A phenylalanine on a beta strand, in a site rich in hydrophobic side chains, is the landmark of this target, a SnoaL-like domain-containing protein. The binder is a 93-residue miniprotein. All structures and outcomes here are computed predictions, and none has been confirmed by experiment.

Target sequence: MGAARRMMDNGQEISGRKVWITMSEHPDCALVRRGYTAFAAGDMNTLSELITADAVYHVPGDNILSGHHKGRDAILELFRRMGEETAGTMQIQLEAVLADGRGHVMSFHTARADRGDRGIEIRQGLFFRIVGGKVTDIDECVEDIEEENTFWR

Starting binder: MSLKDIVVKFIMELIKILPDTPKDEDEVEKFIETLVKLLRKIEEHYKSGKSPFKVFLDLAEFAQEYENNEIIQYIIVRIIRLLHEYFKKKRRR

Predicted structure:
């Protein structure tokens, strides 16, 4: 993390001076970071609060997770299934969050997991649409779709 | 769509936002320099045959140099989204 990010995190107690806000500290970025923390903790209640009832999550490729998961309940089931199929071994390292200040956010992370005799370590990206402080659309992209498909086949 | 078509679409998107942004000489020069750097990265990855995902990562890393600049962050996010949509349409997922 850069020095500016550490200062802003440490400076939550403002001294009354104008504080420069980075796009990485934008409320939309904070929402996405909260989502990553909740996902890592298996906190389905927090995830449910961050996602609209009619949100859609698109998983690319041709595997058991692939497709459009329509509605909050379907998205939470997708997350539950990810945890179940990997026996709780999934680890996500968030590496970047970028916002346009107009309700679009993208994130990039490395995902590691085991599934039976298979293992994966792969970079992924998520494209978020945020409206009214909640996620309405998530579109996933992956570094290597063939590796992803093989892992989740 | 060719690389030329992507560049033209990117420029057309940027023209839409120019009237709404500060336009002093230093910001215009920085904007042009950013555009040139981004175009070279896109061209480099197309020539190498690399996954479009690597281009997205390179652009995101470039954005970290400008995390306090709202205009540049907006530009980079828009470029990544345009490229993502372009490659989605060329590939079935």
């Amino acid at each position: 993390m850069g020095a500016a990010r550490r200062m802003m995190d440490n400076g939550q107690e403002i001294s009354g001076r104008k504080v420069w806000i980075t796009m990485s500290e934008h409320p939309d970025c904070a929402l996405v970071r909260r989502g990553y923390t909740a996902f890592a903790a298996g906190d389905m209640n927090t995830l449910s609060e961050l996602i609209t009832a009619d949100a859609v999550y698109h998983v690319p490729g041709d595997n058991i997770l692939s497709g459009h998961h329509k509605g909050r309940d379907a998205i939470l089931e997708l997350f539950r299934r990810m945890g179940e199929e990997t026996a709780g071994t999934m680890q996500i390292q968030l590496e970047a969050v970028l916002a346009d200040g107009r309700g679009h956010v993208m994130s990039f992370h490395t995902a590691r997991a085991d599934r039976g005799d298979r293992g994966i370590e792969i970079r992924q990206g998520l494209f978020f649409r945020i409206v009214g402080g909640k996620v309405t659309d998530i579109d996933e992209c992956v570094e290597d779709i063939e590796e992803e498909n093989t892992f989740w086949r | 769509m060719s690389l030329k078509d992507i560049v033209v679409k990117f420029i057309m998107e940027l023209i839409k936002i120019l009237p709404d942004t500060p336009k002093d000489e230093d910001e215009v020069e920085k904007f042009i320099e950013t555009l040139v750097k981004l175009l070279r990265k896109i061209e480099e990855h197309y020539k190498s045959g690399k996954s479009p995902f690597k281009v997205f990562l390179d652009l995101a890393e470039f954005a970290q140099e400008y995390e306090n600049n709202e205009i540049i962050q907006y530009i980079i996010v828009r470029i990544i989204r345009l490229l993502h949509e372009y490659f989605k349409k060329k590939r079935r997922r």

That landmark is target Phe108. Binder helix 3 meets it through Phe53, Phe56, Leu57 and Ala60, while helix 4 lies across target Leu98, His104, Met106 and Phe127. Every mutation is in the binder, and each variant is compared with the running best, initially the starting design.

## Variant 1: positions 51, 53 and 80

Combining Ser51 to Asn, Phe53 to Asp and Ile80 to Met seems to hurt predicted binding. Binder Phe53 nestles among target Phe108, Arg123 to Gly125, and Cys141 to Glu143, whereas aspartate only grazes Cys141 and Val142. Binder Met80 trades target Phe127 for Phe108. Lost aromatic packing is the likeliest cost.

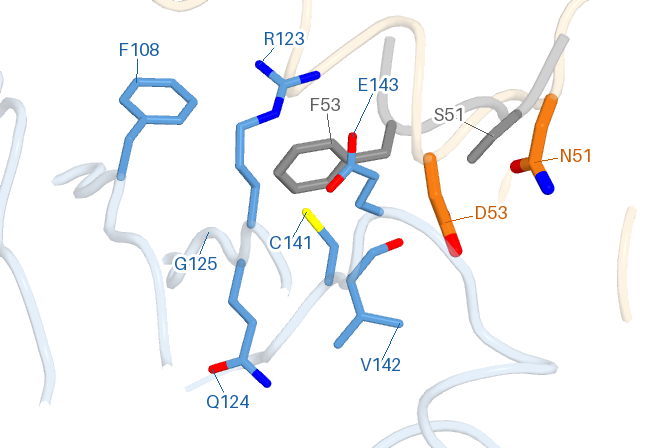
Phe53 to Asp and Ser51 to Asn near target Phe108 and Glu143, with old side chains gray, new ones orange and target residues blue. Only one of the repeated predictions is pictured each time, with dashes for its possible hydrogen bonds; the description keeps to bonds found in a majority of the models.

## Variant 2: positions 51 and 53

The sequence containing Ser51 to Thr and Phe53 to Glu is predicted to bind far more loosely. The binder cannot be placed reliably, so there are no new contacts to read. A carboxylate probably suits the ring's niche poorly.

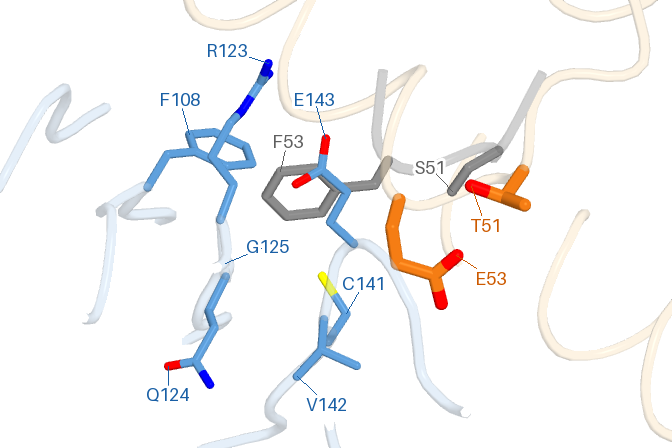
Phe53 to Glu and Ser51 to Thr near target Phe108, Arg123 and Glu143.

## Variant 3: positions 53 and 80

For Phe53 to Gln with Ile80 to Phe, the prediction is far worse. The binder shifts, its Gln53 finds no lasting partner, and its Phe80 meets target Met106 and Phe108. Glutamine is neutral, so charge alone is unlikely to explain the losses at position 53.

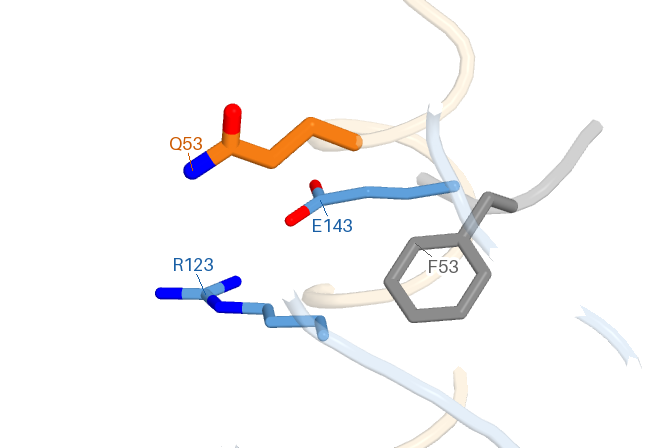
Phe53 to Gln near target Arg123 and Glu143, with the old binder laid onto the new pose.

## Variant 4: positions 53, 67 and 73

Together, Phe53 to Tyr, Glu67 to Tyr and Gln73 to Glu appear to weaken modelled binding. Binder Tyr53 keeps target Phe108 but loses Gly125, Cys141 and Val142, suggesting that even an added hydroxyl fits awkwardly. Binder position 67 also loses its backbone hydrogen bond to target Met23, so the cost may be shared.

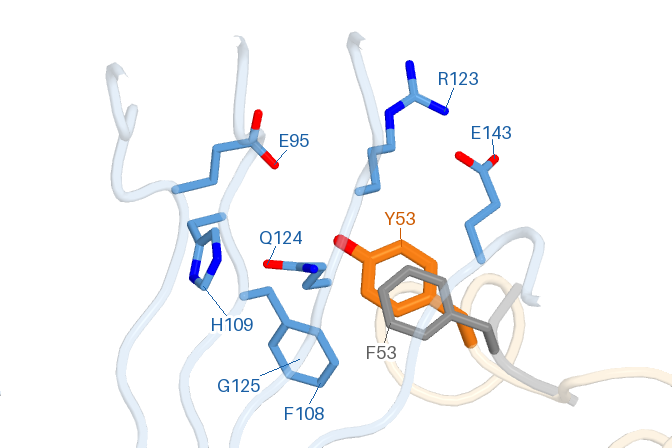
Phe53 to Tyr among target Phe108, Arg123, Gln124 and Glu143.

## Variant 5: positions 51 and 93

With Ser51 to Asn and Arg93 to Lys, the design is expected to bind about as tightly. Binder Asn51 gains a hydrogen bond to the backbone of target Glu143, while position 93 stays off the interface. This suggests Asn51 is not the problem in variant 1. The starting design remains the running best.

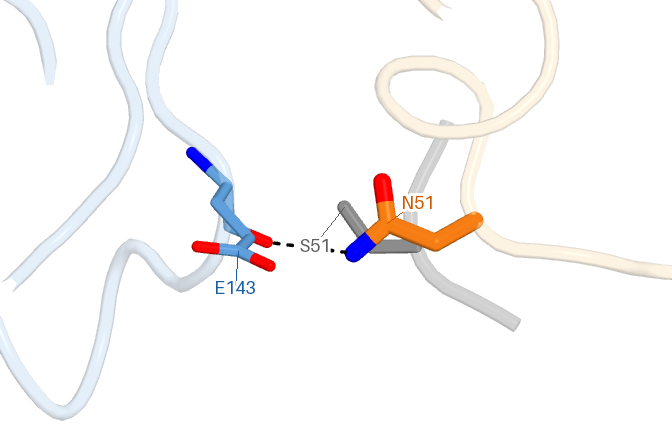
Ser51 to Asn beside target Glu143.

## Variant 6: positions 64 and 81

For Gln64 to Ala with Arg81 to Phe, the computed call is better. On binder helix 4, Arg81 hydrogen-bonds to target His104 and rests against Met106. Phenylalanine gives up that bond but covers target His104, Val105, Met106 and Phe127, a largely nonpolar patch that plausibly prefers a ring to a charge. Binder Ala64 loses only faint contact with target Glu95 and Ala96. Both mutations enter the running best.

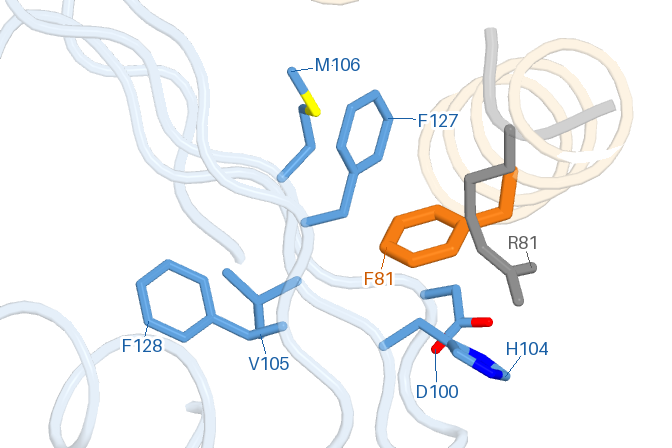
Arg81 to Phe near target His104, Val105, Met106 and Phe127.

## Variant 7: positions 23, 66 and 78

The set Lys23 to Glu, Tyr66 to Phe and Arg78 to Glu seems to help predicted binding. Binder Arg78 lies against target Asp100, whereas glutamate forms a salt bridge with Arg102 in the same target loop. The pose adjusts, bringing binder Val77 onto target His104 and binder Phe81 onto target Phe128. The charge pair is a plausible cause, though the other mutations, in loops off the interface, could act indirectly. All three are carried forward.

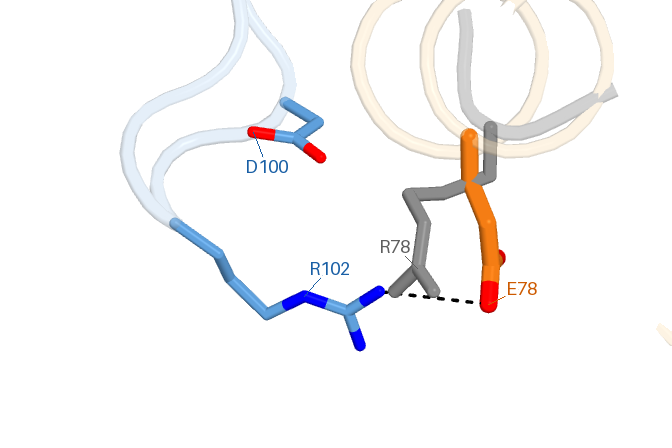
Arg78 to Glu near target Asp100 and Arg102.

## Variant 8: positions 20, 73 and 74

The sequence carrying Asp20 to Gly, Gln73 to Glu and Tyr74 to Ala is modelled as binding more loosely. Binder Tyr74 spans target Ala99, Asp100 and Gly101, but alanine reaches only Asp100. Binder Glu73 gains a salt bridge to target Arg5 and a hydrogen bond to the target backbone, apparently too little to compensate.

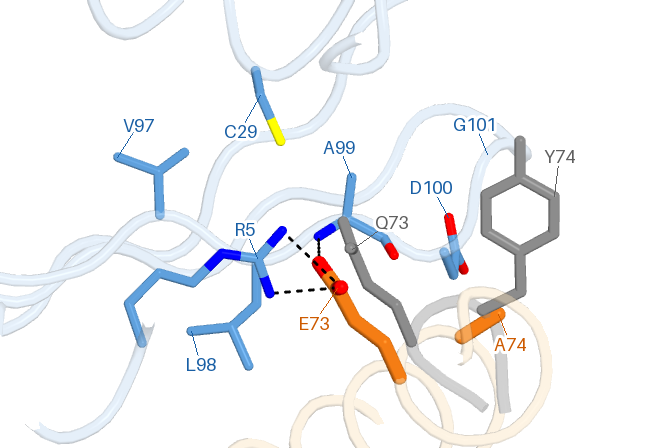
Gln73 to Glu and Tyr74 to Ala near target Arg5, Leu98, Ala99 and Asp100.

## Variant 9: positions 57 and 73

Leu57 to Lys with Gln73 to Glu draws a far worse prediction. Like the leucine, binder Lys57 touches target Phe108, but it brings a positive charge near target Arg123, where repulsion is likely. Binder position 73 also loses its hold on target Leu98.

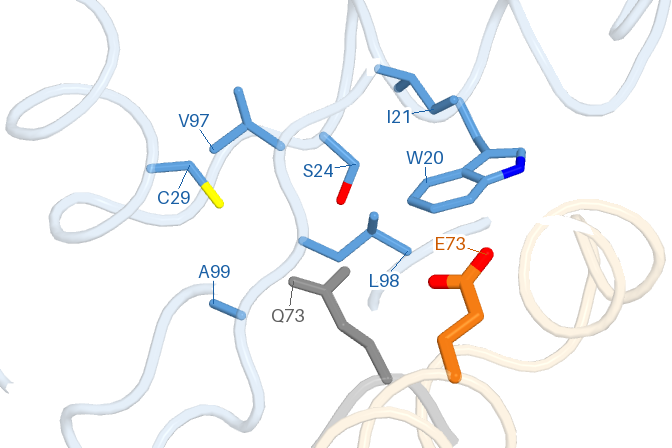
Gln73 to Glu near target Val97, Leu98 and Ala99.

## Variant 10: positions 24, 74 and 84

Changing Asp24 to Gly, Tyr74 to Ala and His84 to Arg appears to reduce computed affinity. Binder Arg84 replaces a hydrogen bond to target Asp139 with a salt bridge, yet binder Ala74 again loses target Ala99 and Gly101. Lost packing may outweigh the new charge pair, and the shift also puts binder Glu78 near the like-charged target Asp100.

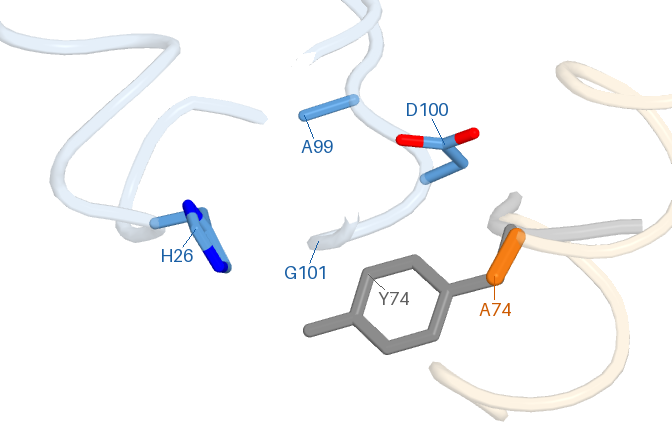
Tyr74 to Ala near target Ala99, Asp100 and Gly101.

## Variant 11: positions 61 and 81

The design with Glu61 to Ile and Phe81 to Tyr is predicted to bind much more weakly. Binder Ile61 merely brushes target Val19. Binder Tyr81 keeps target His104 and Phe127 but loses Val105 and Phe128, perhaps because a hydroxyl is costly to bury without a partner.

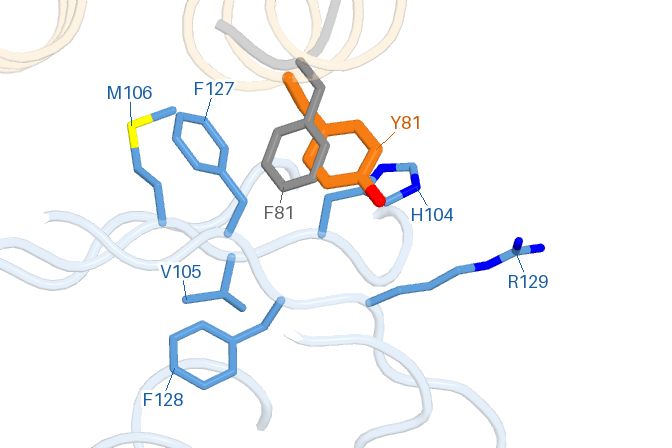
Phe81 to Tyr near target His104, Val105, Phe127 and Phe128.

## Variant 12: positions 65 and 81

For Glu65 to Pro with Phe81 to Tyr, the modelled result is far worse. Binder Tyr81 now retains only target His104. Proline makes no lasting target contact but may distort helix 3. Two large losses with different accompanying mutations point toward the tyrosine, without isolating it.

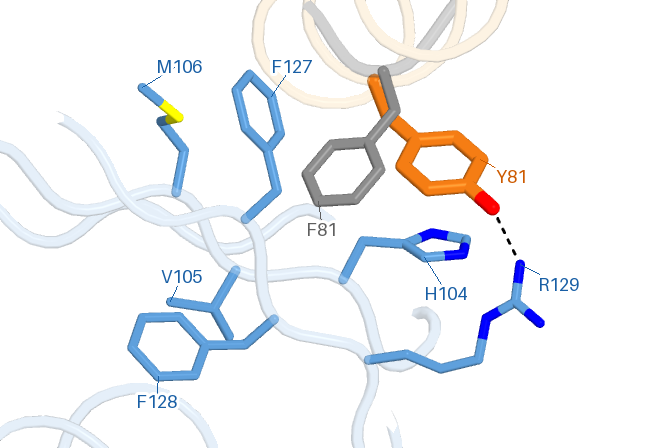
Phe81 to Tyr near target His104, Met106 and Phe127.

## Variant 13: positions 57 and 64

Pairing Leu57 to Lys with Ala64 to Met seems to hurt predicted binding. Binder Ala64, which touches target Ile21 in the running best, gives way to a methionine on target Ala96 and Leu98. Binder Lys57 again sits near target Arg123, supporting the idea of repulsion.

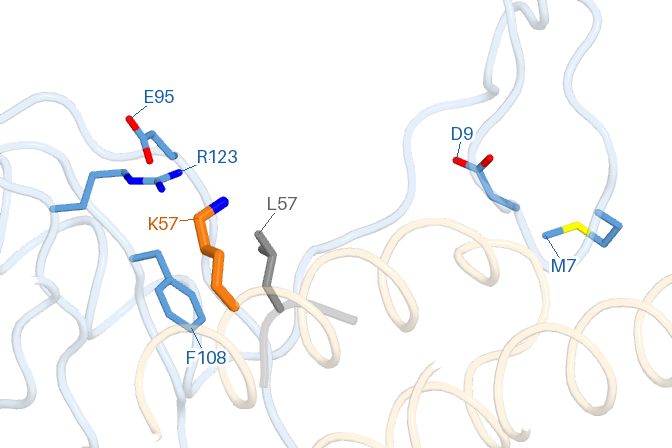
Leu57 to Lys near target Phe108 and Arg123.

## Variant 14: positions 60, 65 and 84

The sequence containing Ala60 to Leu, Glu65 to Phe and His84 to Val is expected to bind far less tightly. Binder Leu60 reaches target Met106 as well as Phe108, but binder Phe56 comes off that ring, suggesting crowding. Binder Val84 cannot keep the hydrogen bond to target Asp139, and position 65 stays out of contact.

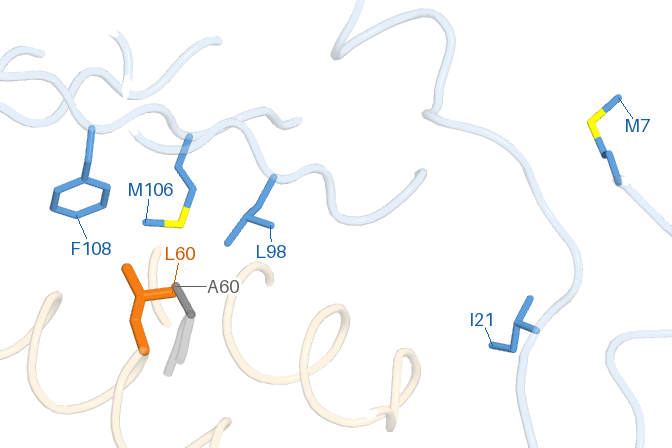
Ala60 to Leu near target Leu98, Met106 and Phe108.

## Variant 15: positions 57 and 84

For Leu57 to His with His84 to Phe, the computed call is worse. Binder His57 still meets target Phe108, though with a more polar surface. Binder Phe84 rests against target Phe127 and Asp139 but cannot donate the histidine's hydrogen bond. Either change could contribute.

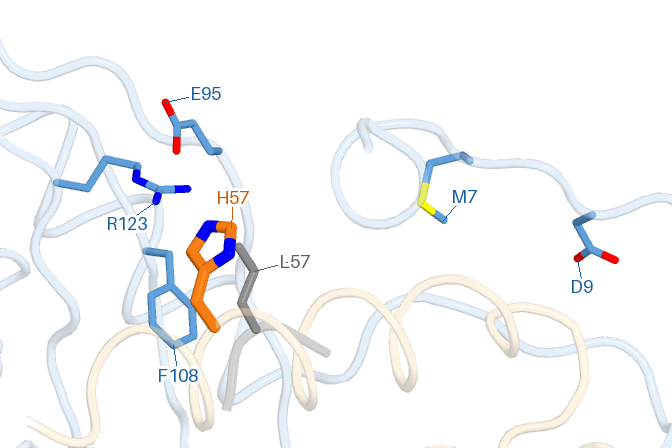
Leu57 to His near target Phe108 and Arg123.

## Variant 16: positions 57 and 73

Leu57 to Tyr with Gln73 to Leu appears to weaken modelled binding greatly. Binder Tyr57 keeps target Phe108 and adds hydrogen bonds to target Trp20 and Arg123, so its own contacts do not explain the result. The cost may lie on binder helix 4, where positions 73, 77 and 81 lose target Leu98, His104 and Phe128, respectively.

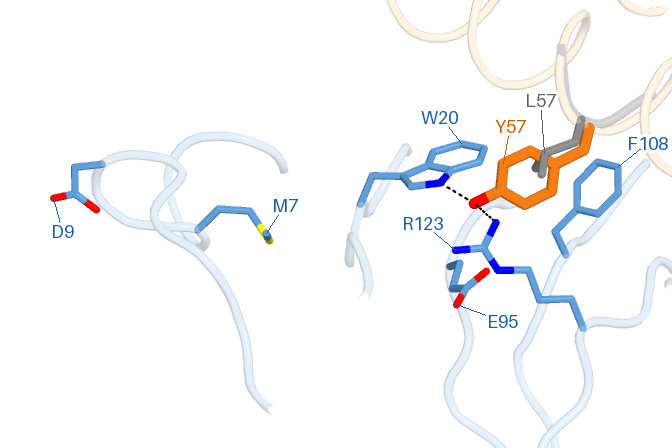
Leu57 to Tyr near target Trp20, Phe108 and Arg123.

## What the target asks of a binder

The best design overall is variant 7, predicted to bind far better than the start. It carries Lys23 to Glu, Gln64 to Ala, Tyr66 to Phe, Arg78 to Glu and Arg81 to Phe.

Final binder: MSLKDIVVKFIMELIKILPDTPEDEDEVEKFIETLVKLLRKIEEHYKSGKSPFKVFLDLAEFAAEFENNEIIQYIIVEIIFLLHEYFKKKRRR

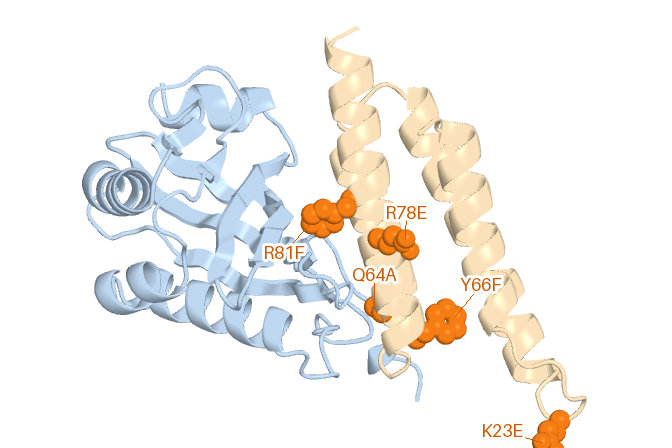
The final complex, with the target pale blue, the binder pale orange and side chains that differ from the start as orange spheres.

Since every variant combines mutations, preferences at single positions are inferences. The predictions favor phenylalanine at binder position 53, beside target Phe108, and at 81, over target His104 and Phe127. On helix 3, they favor nonpolar Phe56 and Leu57 with a small Ala60. On helix 4, Gln73, Tyr74, Val77 and Ile80 supply further packing. Around this core, the favored design pairs binder Glu78 with target Arg102, binder Glu85 with target Arg129, and binder His84 and Lys88 with target Asp139.

The predictions argue against polar groups at binder positions 53 and 81, even a tyrosine hydroxyl, and against a positive charge or polar ring at 57. They also disfavor enlarging Ala60, trimming Tyr74, and trading established packing for an extra hydrogen bond or salt bridge.